Designing a minibinder against a Vibrio cholerae ASCH domain

The target was an ASCH domain-containing protein from Vibrio cholerae. Its site comprised an exposed strand edge, an adjoining loop and nearby helices.

Target sequence: DLLLRGEKRASCSLEYWYSQKGELMPQVGHLQVVTNWDGKPICIIEITSVSKCQYNQVSEDFAASEGEGDKSLAWWQEAHRNFFSRECHELGIEFREDMLLVLEHFKVVYH

Starting binder, 71 residues: QRRINARVVSVRPRPDAEGGGEDPPAAYYFLVTVVVEDESEEIDYELLLEQFREEMLRRIEAVRRRWLAAQ

Backbone model:
């Protein structure tokens, strides 16, 4: 719903996946199919910008652009600390607050 | 039968904040990245979804299984 209402305009991921695990770095123009947990497609988005930023330096404006929760930086920080810590555990590394993230903005191109 | 010259390059889970705020979050969604190789034509999104339906589901299931096992 956030995506379809235009409230969620951004997302982020650990840069580690691209630099250390060989995944293709997100690029402007890439399409992403958004699905629910069961795999049902919800919409398709197109990446409009890509940048990098340390987790502990993410701005209030970016957190608001992700549109999750109450759109505050504090909420964003807690949710992503929990999520990235779980990813780091799976990867066998320790989450650090200075870890580099890849930040993406996007637009909905199909729903 | 038409096919889009494209490939699925990644499948990643993302936290879904609408899950009510419990810790850990009760819900996630997936981003399936698709790279279209021939951008000279307007993209038929419905065809894209149908063309990759089975691959996306297979890859999502594998990621979901791994994610749940890591709890």
């Amino acid at each position: 719903d956030l995506l379809l209402r235009g409230e969620k305009r951004a997302s982020c991921s650990l840069e580690y996946w691209y630099s250390q695990k060989g995944e293709l770095m997100p690029q402007v123009g890439h399409l992403q199919v958004v699905t629910n947990w069961d795999g049902k497609p919800i919409c398709i988005i197109e990446i409009t910008s890509v940048s990098k930023c340390q987790y502990n330096q993410v701005s209030e404006d970016f957190a608001a652009s992700e549109g999750e929760g109450d759109k505050s930086l504090a909420w964003w920080q807690e949710a992503h600390r929990n999520f990235f810590s779980r990813e780091c555990h799976e990867l066998g590394i320790e989450f650090r607050e200075d870890m580099l993230l890849v930040l993406e903005h996007f637009k909905v191109v199909y729903h | 039968q038409r096919r889009i010259n494209a490939r699925v390059v990644s499948v990643r889970p993302r936290p879904d904040a609408e899950g009510g705020g419990e810790d850990p979050p009760a819900a996630y969604y997936f981003l399936v990245t698709v790279v279209v190789e021939d951008e000279s034509e307007e993209i038929d999104y419905e065809l894209l979804l149908e063309q990759f339906r089975e691959e996306m589901l297979r890859r999502i299931e594998a990621v979901r299984r791994r994610w749940l096992a890591a709890q």

The binder's second strand paired with the target strand from Leu31 to Thr35, with the binder's helix alongside. Every structure and binding outcome here was computed, and none was measured. Substitutions were always in the binder, and each design was compared with its parent, the best design up to that point.

1. With glutamine in place of Arg12, threonine in place of Asp16, glycine in place of Ala17 and valine in place of Ile60, predicted binding improved. Asp16 had sat near the like charge of target Glu68, whereas threonine hydrogen-bonded to it, plausibly relieving repulsion. Gln12 traded a salt bridge with target Glu23 for a hydrogen bond to target Tyr18, and Gly17 and Val60 each shed some packing. All four were carried forward, their separate contributions unknown.

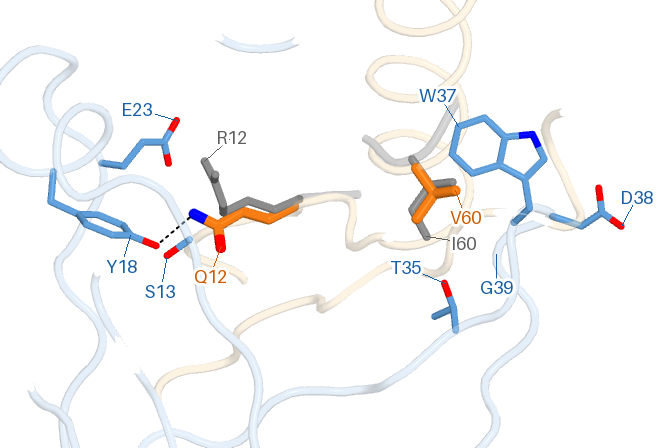
Glutamine in place of Arg12 and valine in place of Ile60, with old side chains gray, new ones orange, and target residues including Tyr18, Glu23 and Gly39 blue. Throughout, dashed lines are the polar contacts of just the one model drawn; the text goes by what most predictions agree on, which may be fewer bonds.

2. Relative to the parent, threonine in place of Phe30, serine in place of Val32, tryptophan in place of Leu49 and leucine in place of Gln71 made the predicted interaction far weaker. No reliable bound arrangement emerged. Phe30 and Val32 had belonged to the paired strand, and Leu49 had nestled against target Val33, Pro41, Ile44 and Tyr110, where tryptophan may have been too bulky.

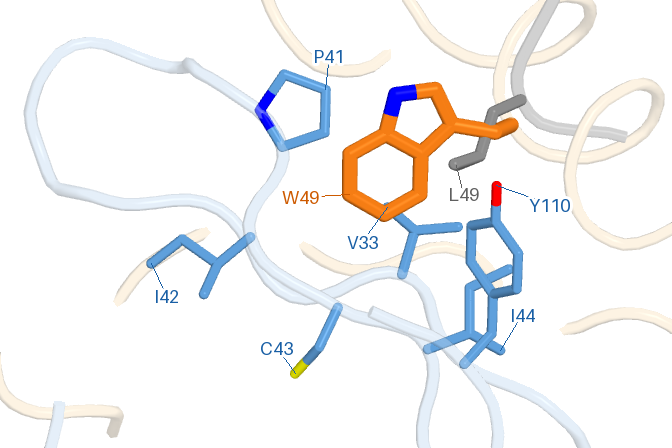
Tryptophan in place of Leu49, with target Val33, Pro41, Ile44 and Tyr110.

3. The variant with methionine in place of Val34, alanine in place of Ile43 and phenylalanine in place of Leu68 probably bound worse, by prediction. Met34 kept the strand pairing and added packing on target Val33. However, Ala43 lost a faint contact with target Leu31, and Phe68 gave up leucine's packing on target Trp37, a possible cost.

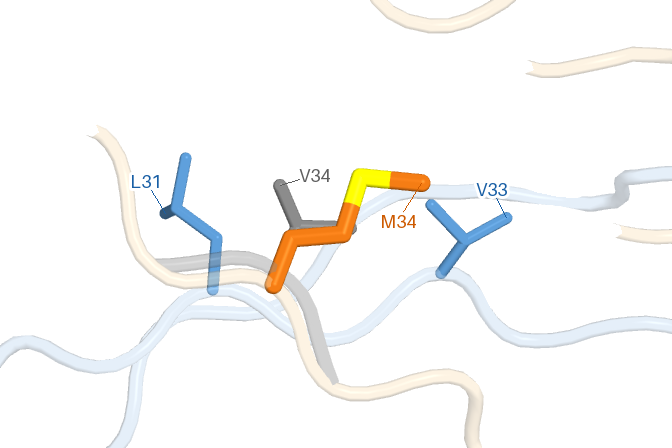
Methionine in place of Val34, with target Leu31 and Val33.

4. For aspartate in place of Glu18, phenylalanine in place of Leu31, serine in place of Val32 and aspartate in place of Tyr45, computed binding was much lower. The complex could not be modelled with confidence. Tyr45 had covered target Leu31, Ile44, Val109 and Tyr110, a hydrophobic patch ill suited to a carboxylate. Serine also favors strands less than valine, so several causes were possible.

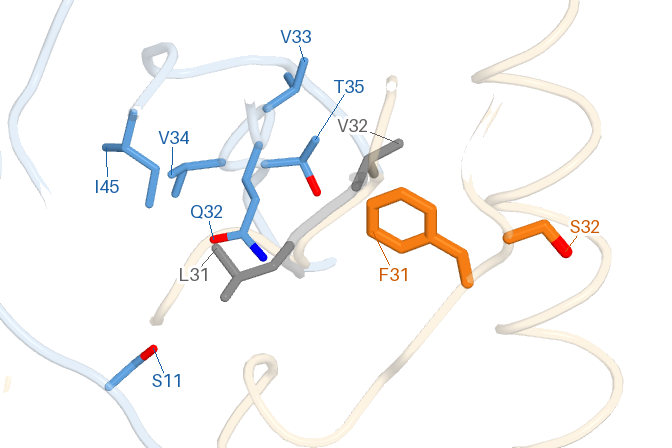
Phenylalanine in place of Leu31 and serine in place of Val32, laid onto the parent's pose, with target Gln32 to Thr35.

5. Between the parent and the variant with isoleucine in place of Gln12, threonine in place of Val32 and aspartate in place of Gln71, the better predicted binder was the parent, by far. Ile12 rested on target Tyr18 without glutamine's hydrogen bond, and Asp71 only grazed target Arg86. Thr32 kept the backbone pairing. These modest changes did not explain so large a drop.

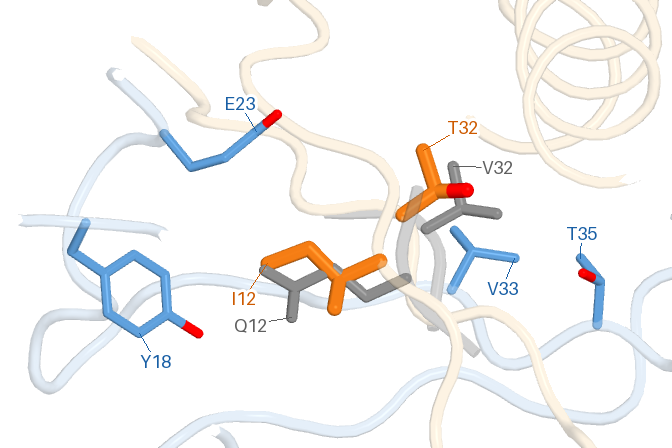
Threonine in place of Val32 and isoleucine in place of Gln12, with target Val33 and Tyr18.

6. On the matter of glutamate in place of Gly21, predicted binding was essentially unaffected. Neither residue made lasting contact with the target from this loop position, and the parent was retained.

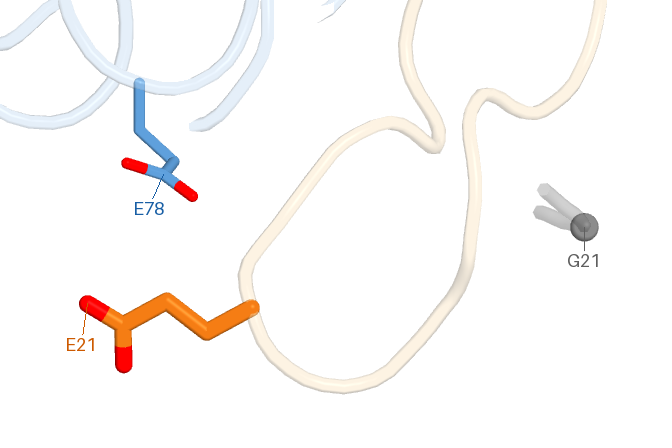
Glutamate in place of Gly21, with the parent laid onto the new pose and target Glu78 shown.

7. Against the parent, lysine in place of Phe30, methionine in place of Leu48 and tryptophan in place of Leu68 made the modelled interaction much weaker. Lys30 preserved strand pairing and still lay on target Trp37, and Met48 gained packing on target Leu31 and Ile44. But Trp68 only brushed Trp37, and a charged chain at position 30 probably complemented that indole less well than a phenyl ring.

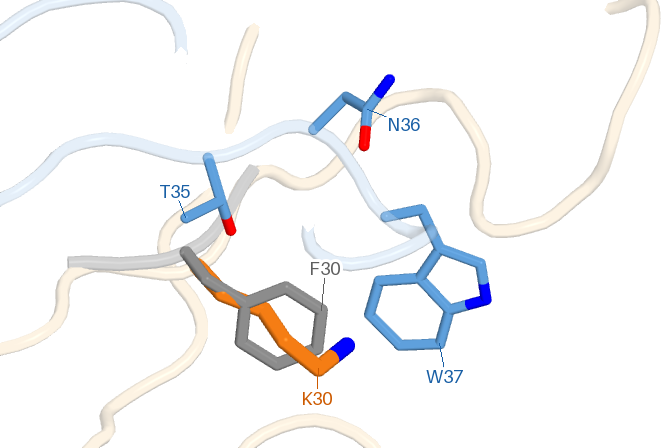
Lysine in place of Phe30, with target Thr35, Asn36 and Trp37.

8. The variant with phenylalanine in place of Ser10, tyrosine in place of Phe30, and alanine in place of both Glu46 and Leu68 was expected to bind worse. Phe10 gained packing on target Trp17, Tyr18 and Glu23, and Tyr30 kept phenylalanine's contacts. Those gains were perhaps outweighed as Ala46 lost the hydrogen bond to target Tyr110, and both Ala68 and the binder's Trp67 lost packing on target Trp37.

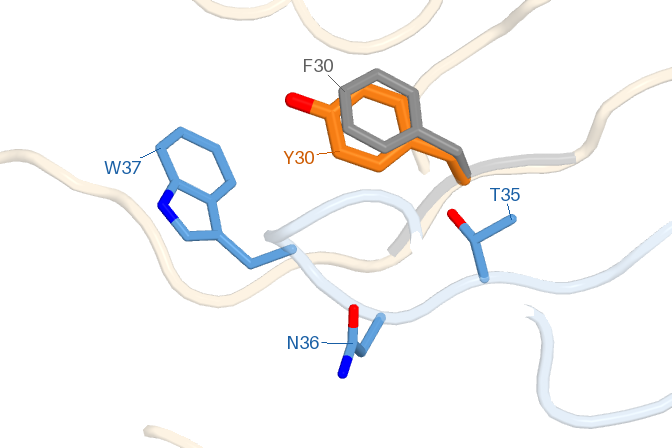
Tyrosine in place of Phe30, with target Thr35, Asn36 and Trp37.

9. For phenylalanine in place of Glu18, predicted binding was steady. Glutamate had hydrogen-bonded to the backbone of target Leu2, while the ring merely skimmed target Glu68. That bond therefore seemed dispensable, and the parent stayed.

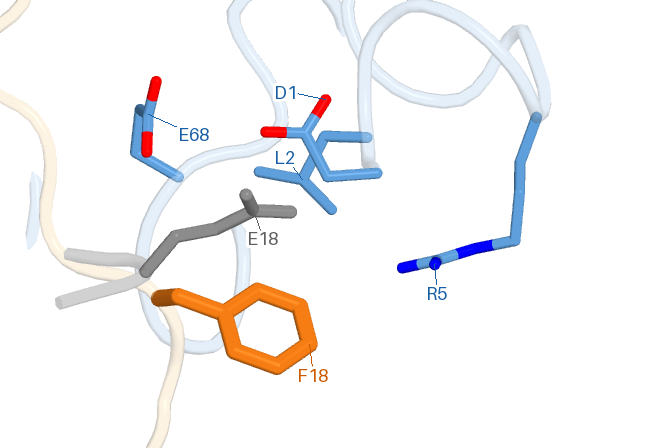
Phenylalanine in place of Glu18, with target Asp1, Leu2 and Glu68.

10. Of the parent and the variant with asparagine in place of Pro25, neither was clearly the better predicted binder. Proline had packed on target Trp37 and asparagine did not, suggesting that this loop contact contributed little. Proline remained.

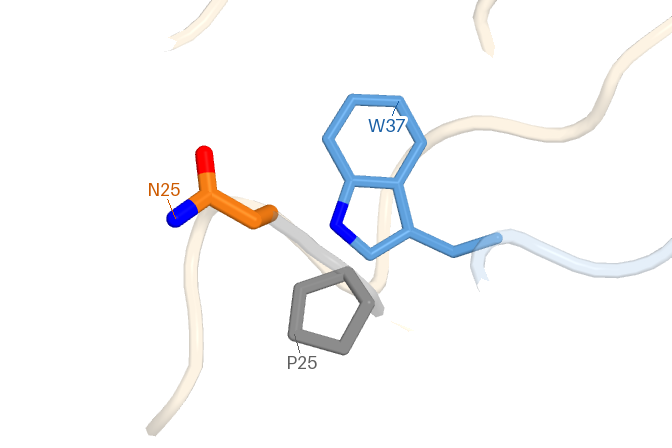
Asparagine in place of Pro25, with target Trp37.

11. With arginine in place of Pro13, computed binding improved. Proline, in the first strand, had packed on target Phe83. Arginine kept that contact, added target Trp37 and formed a salt bridge with target Glu90. Its long chain and charged tip apparently suited an aromatic surface bordered by an acid. This lone substitution earned the credit and was carried forward.

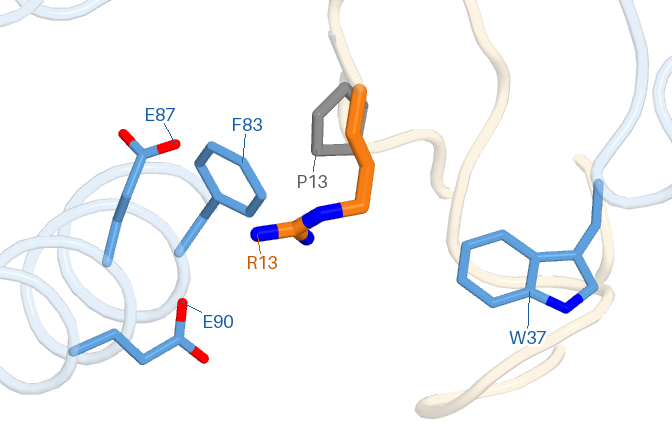
Arginine in place of Pro13, with target Trp37, Phe83 and Glu90.

12. Relative to the new parent, glutamate in place of Gly21, alanine in place of Pro25 and asparagine in place of Tyr29 made the predicted interaction stronger. Asn29 kept tyrosine's packing on target Val34, lost that on target Lys8, and added a hydrogen bond to the backbone of target Thr35, possibly securing the paired strand. Ala25 still met target Trp37. Glu21 had been neutral alone, but neither companion was isolated. All three were carried forward.

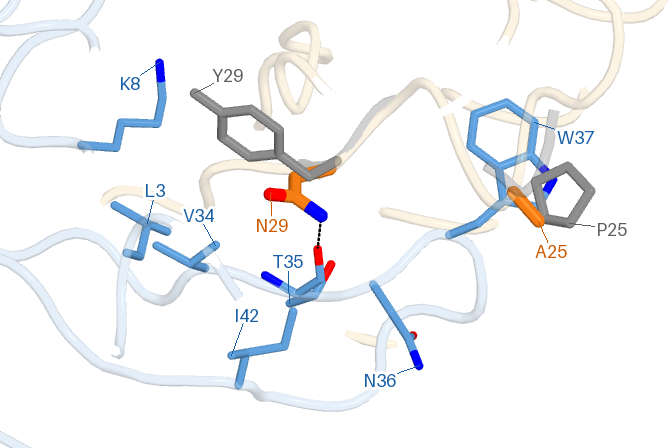
Asparagine in place of Tyr29 and alanine in place of Pro25, with target Lys8, Val34, Thr35 and Trp37.

13. The variant with lysine in place of Arg13, valine in place of Thr33, and phenylalanine in place of both Met56 and Arg64 probably bound far worse, by computation. It found no dependable placement. Valine could not replace threonine's hydrogen bond to target Gln32, nor phenylalanine the bond from Arg64 to the backbone of target Trp37, though no single cause could be assigned.

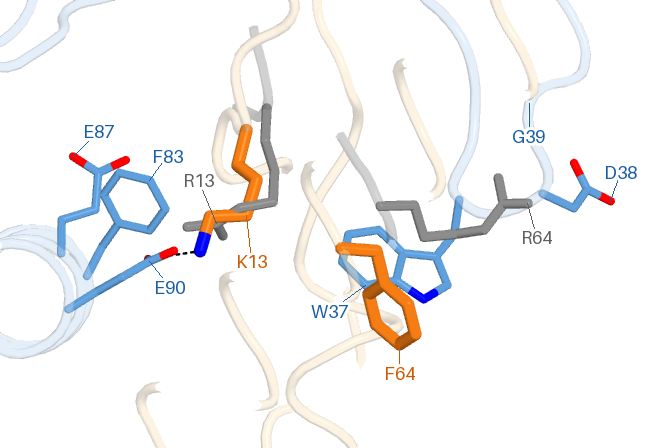
Lysine in place of Arg13 and phenylalanine in place of Arg64, with target Trp37, Phe83 and Glu90.

14. For histidine in place of Arg13, tyrosine in place of Gly17 and phenylalanine in place of Glu46, predicted binding was lower. Tyr17 gained packing on target Trp75 and Ala79. His13, however, kept only target Phe83, losing Trp37 and the Glu90 salt bridge, and Phe46 lost the hydrogen bond to target Tyr110. Those losses likely outweighed the added packing.

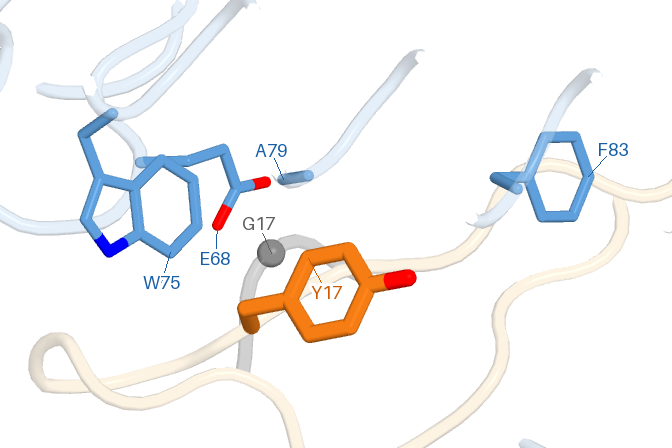
Tyrosine in place of Gly17, with target Trp75 and Ala79.

15. Between the parent and the variant with glutamate in place of Gln12, glutamine in place of Ala25 and aspartate in place of Tyr45, the parent was the far better predicted binder. As in design 4, which shared Asp45, no trustworthy complex emerged. Charge against the hydrophobic patch was again a suspect, though Glu12 might also have been repelled by target Glu23.

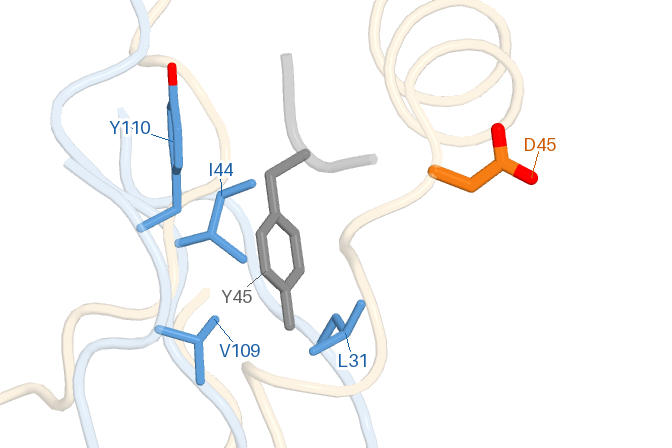
Aspartate in place of Tyr45, laid onto the parent's pose, with target Leu31, Ile44, Val109 and Tyr110.

16. As for aspartate in place of Glu21, modelled binding was about unchanged. Both acids made only glancing contact with target Arg86, so chain length seemed unimportant. Glutamate stayed.

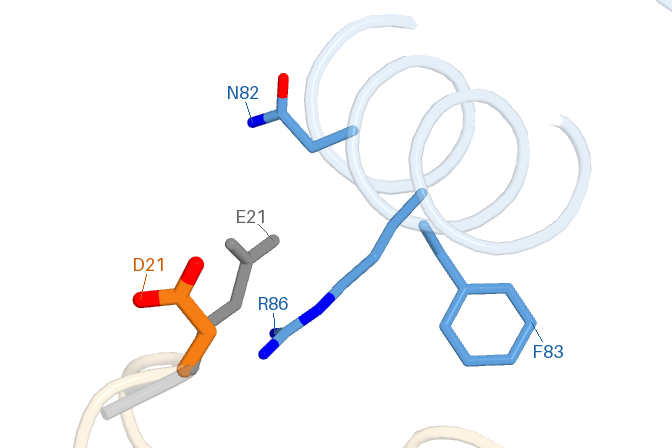
Aspartate in place of Glu21, with target Asn82, Phe83 and Arg86.

The best overall was design 12, which combined its substitutions with those of designs 1 and 11. It had a confidently modelled interface and was predicted to bind far better than the starting binder.

Final sequence: QRRINARVVSVQRRPTGEGGEEDPAAAYNFLVTVVVEDESEEIDYELLLEQFREEMLRRVEAVRRRWLAAQ

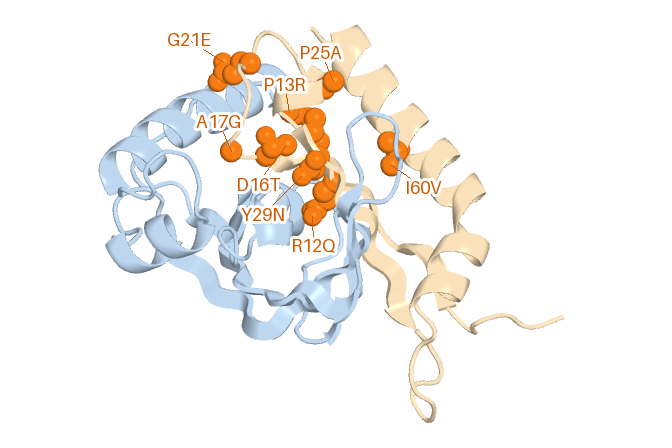
The final complex, with the target pale blue, the binder pale orange and side chains differing from the start as orange spheres.

The predictions favored a binder strand paired with target Leu31 to Thr35, retaining Phe30 and Val32, and hydrophobic side chains at binder positions 45 and 49 over target Ile44 and Tyr110. They favored surrounding target Trp37 with the binder's Phe30, Arg64, Trp67 and Leu68, and especially adding Arg13, which also reached target Glu90. The preferred designs had hydrogen-bonding side chains at binder positions 12, 16, 29, 33 and 46, while loop positions 18, 21 and 25 tolerated change.

The features to avoid, inferred mostly from grouped substitutions, were an acid at binder position 45 or beside target Glu68, polar residues at binder position 32, and extra bulk at 49 or 68.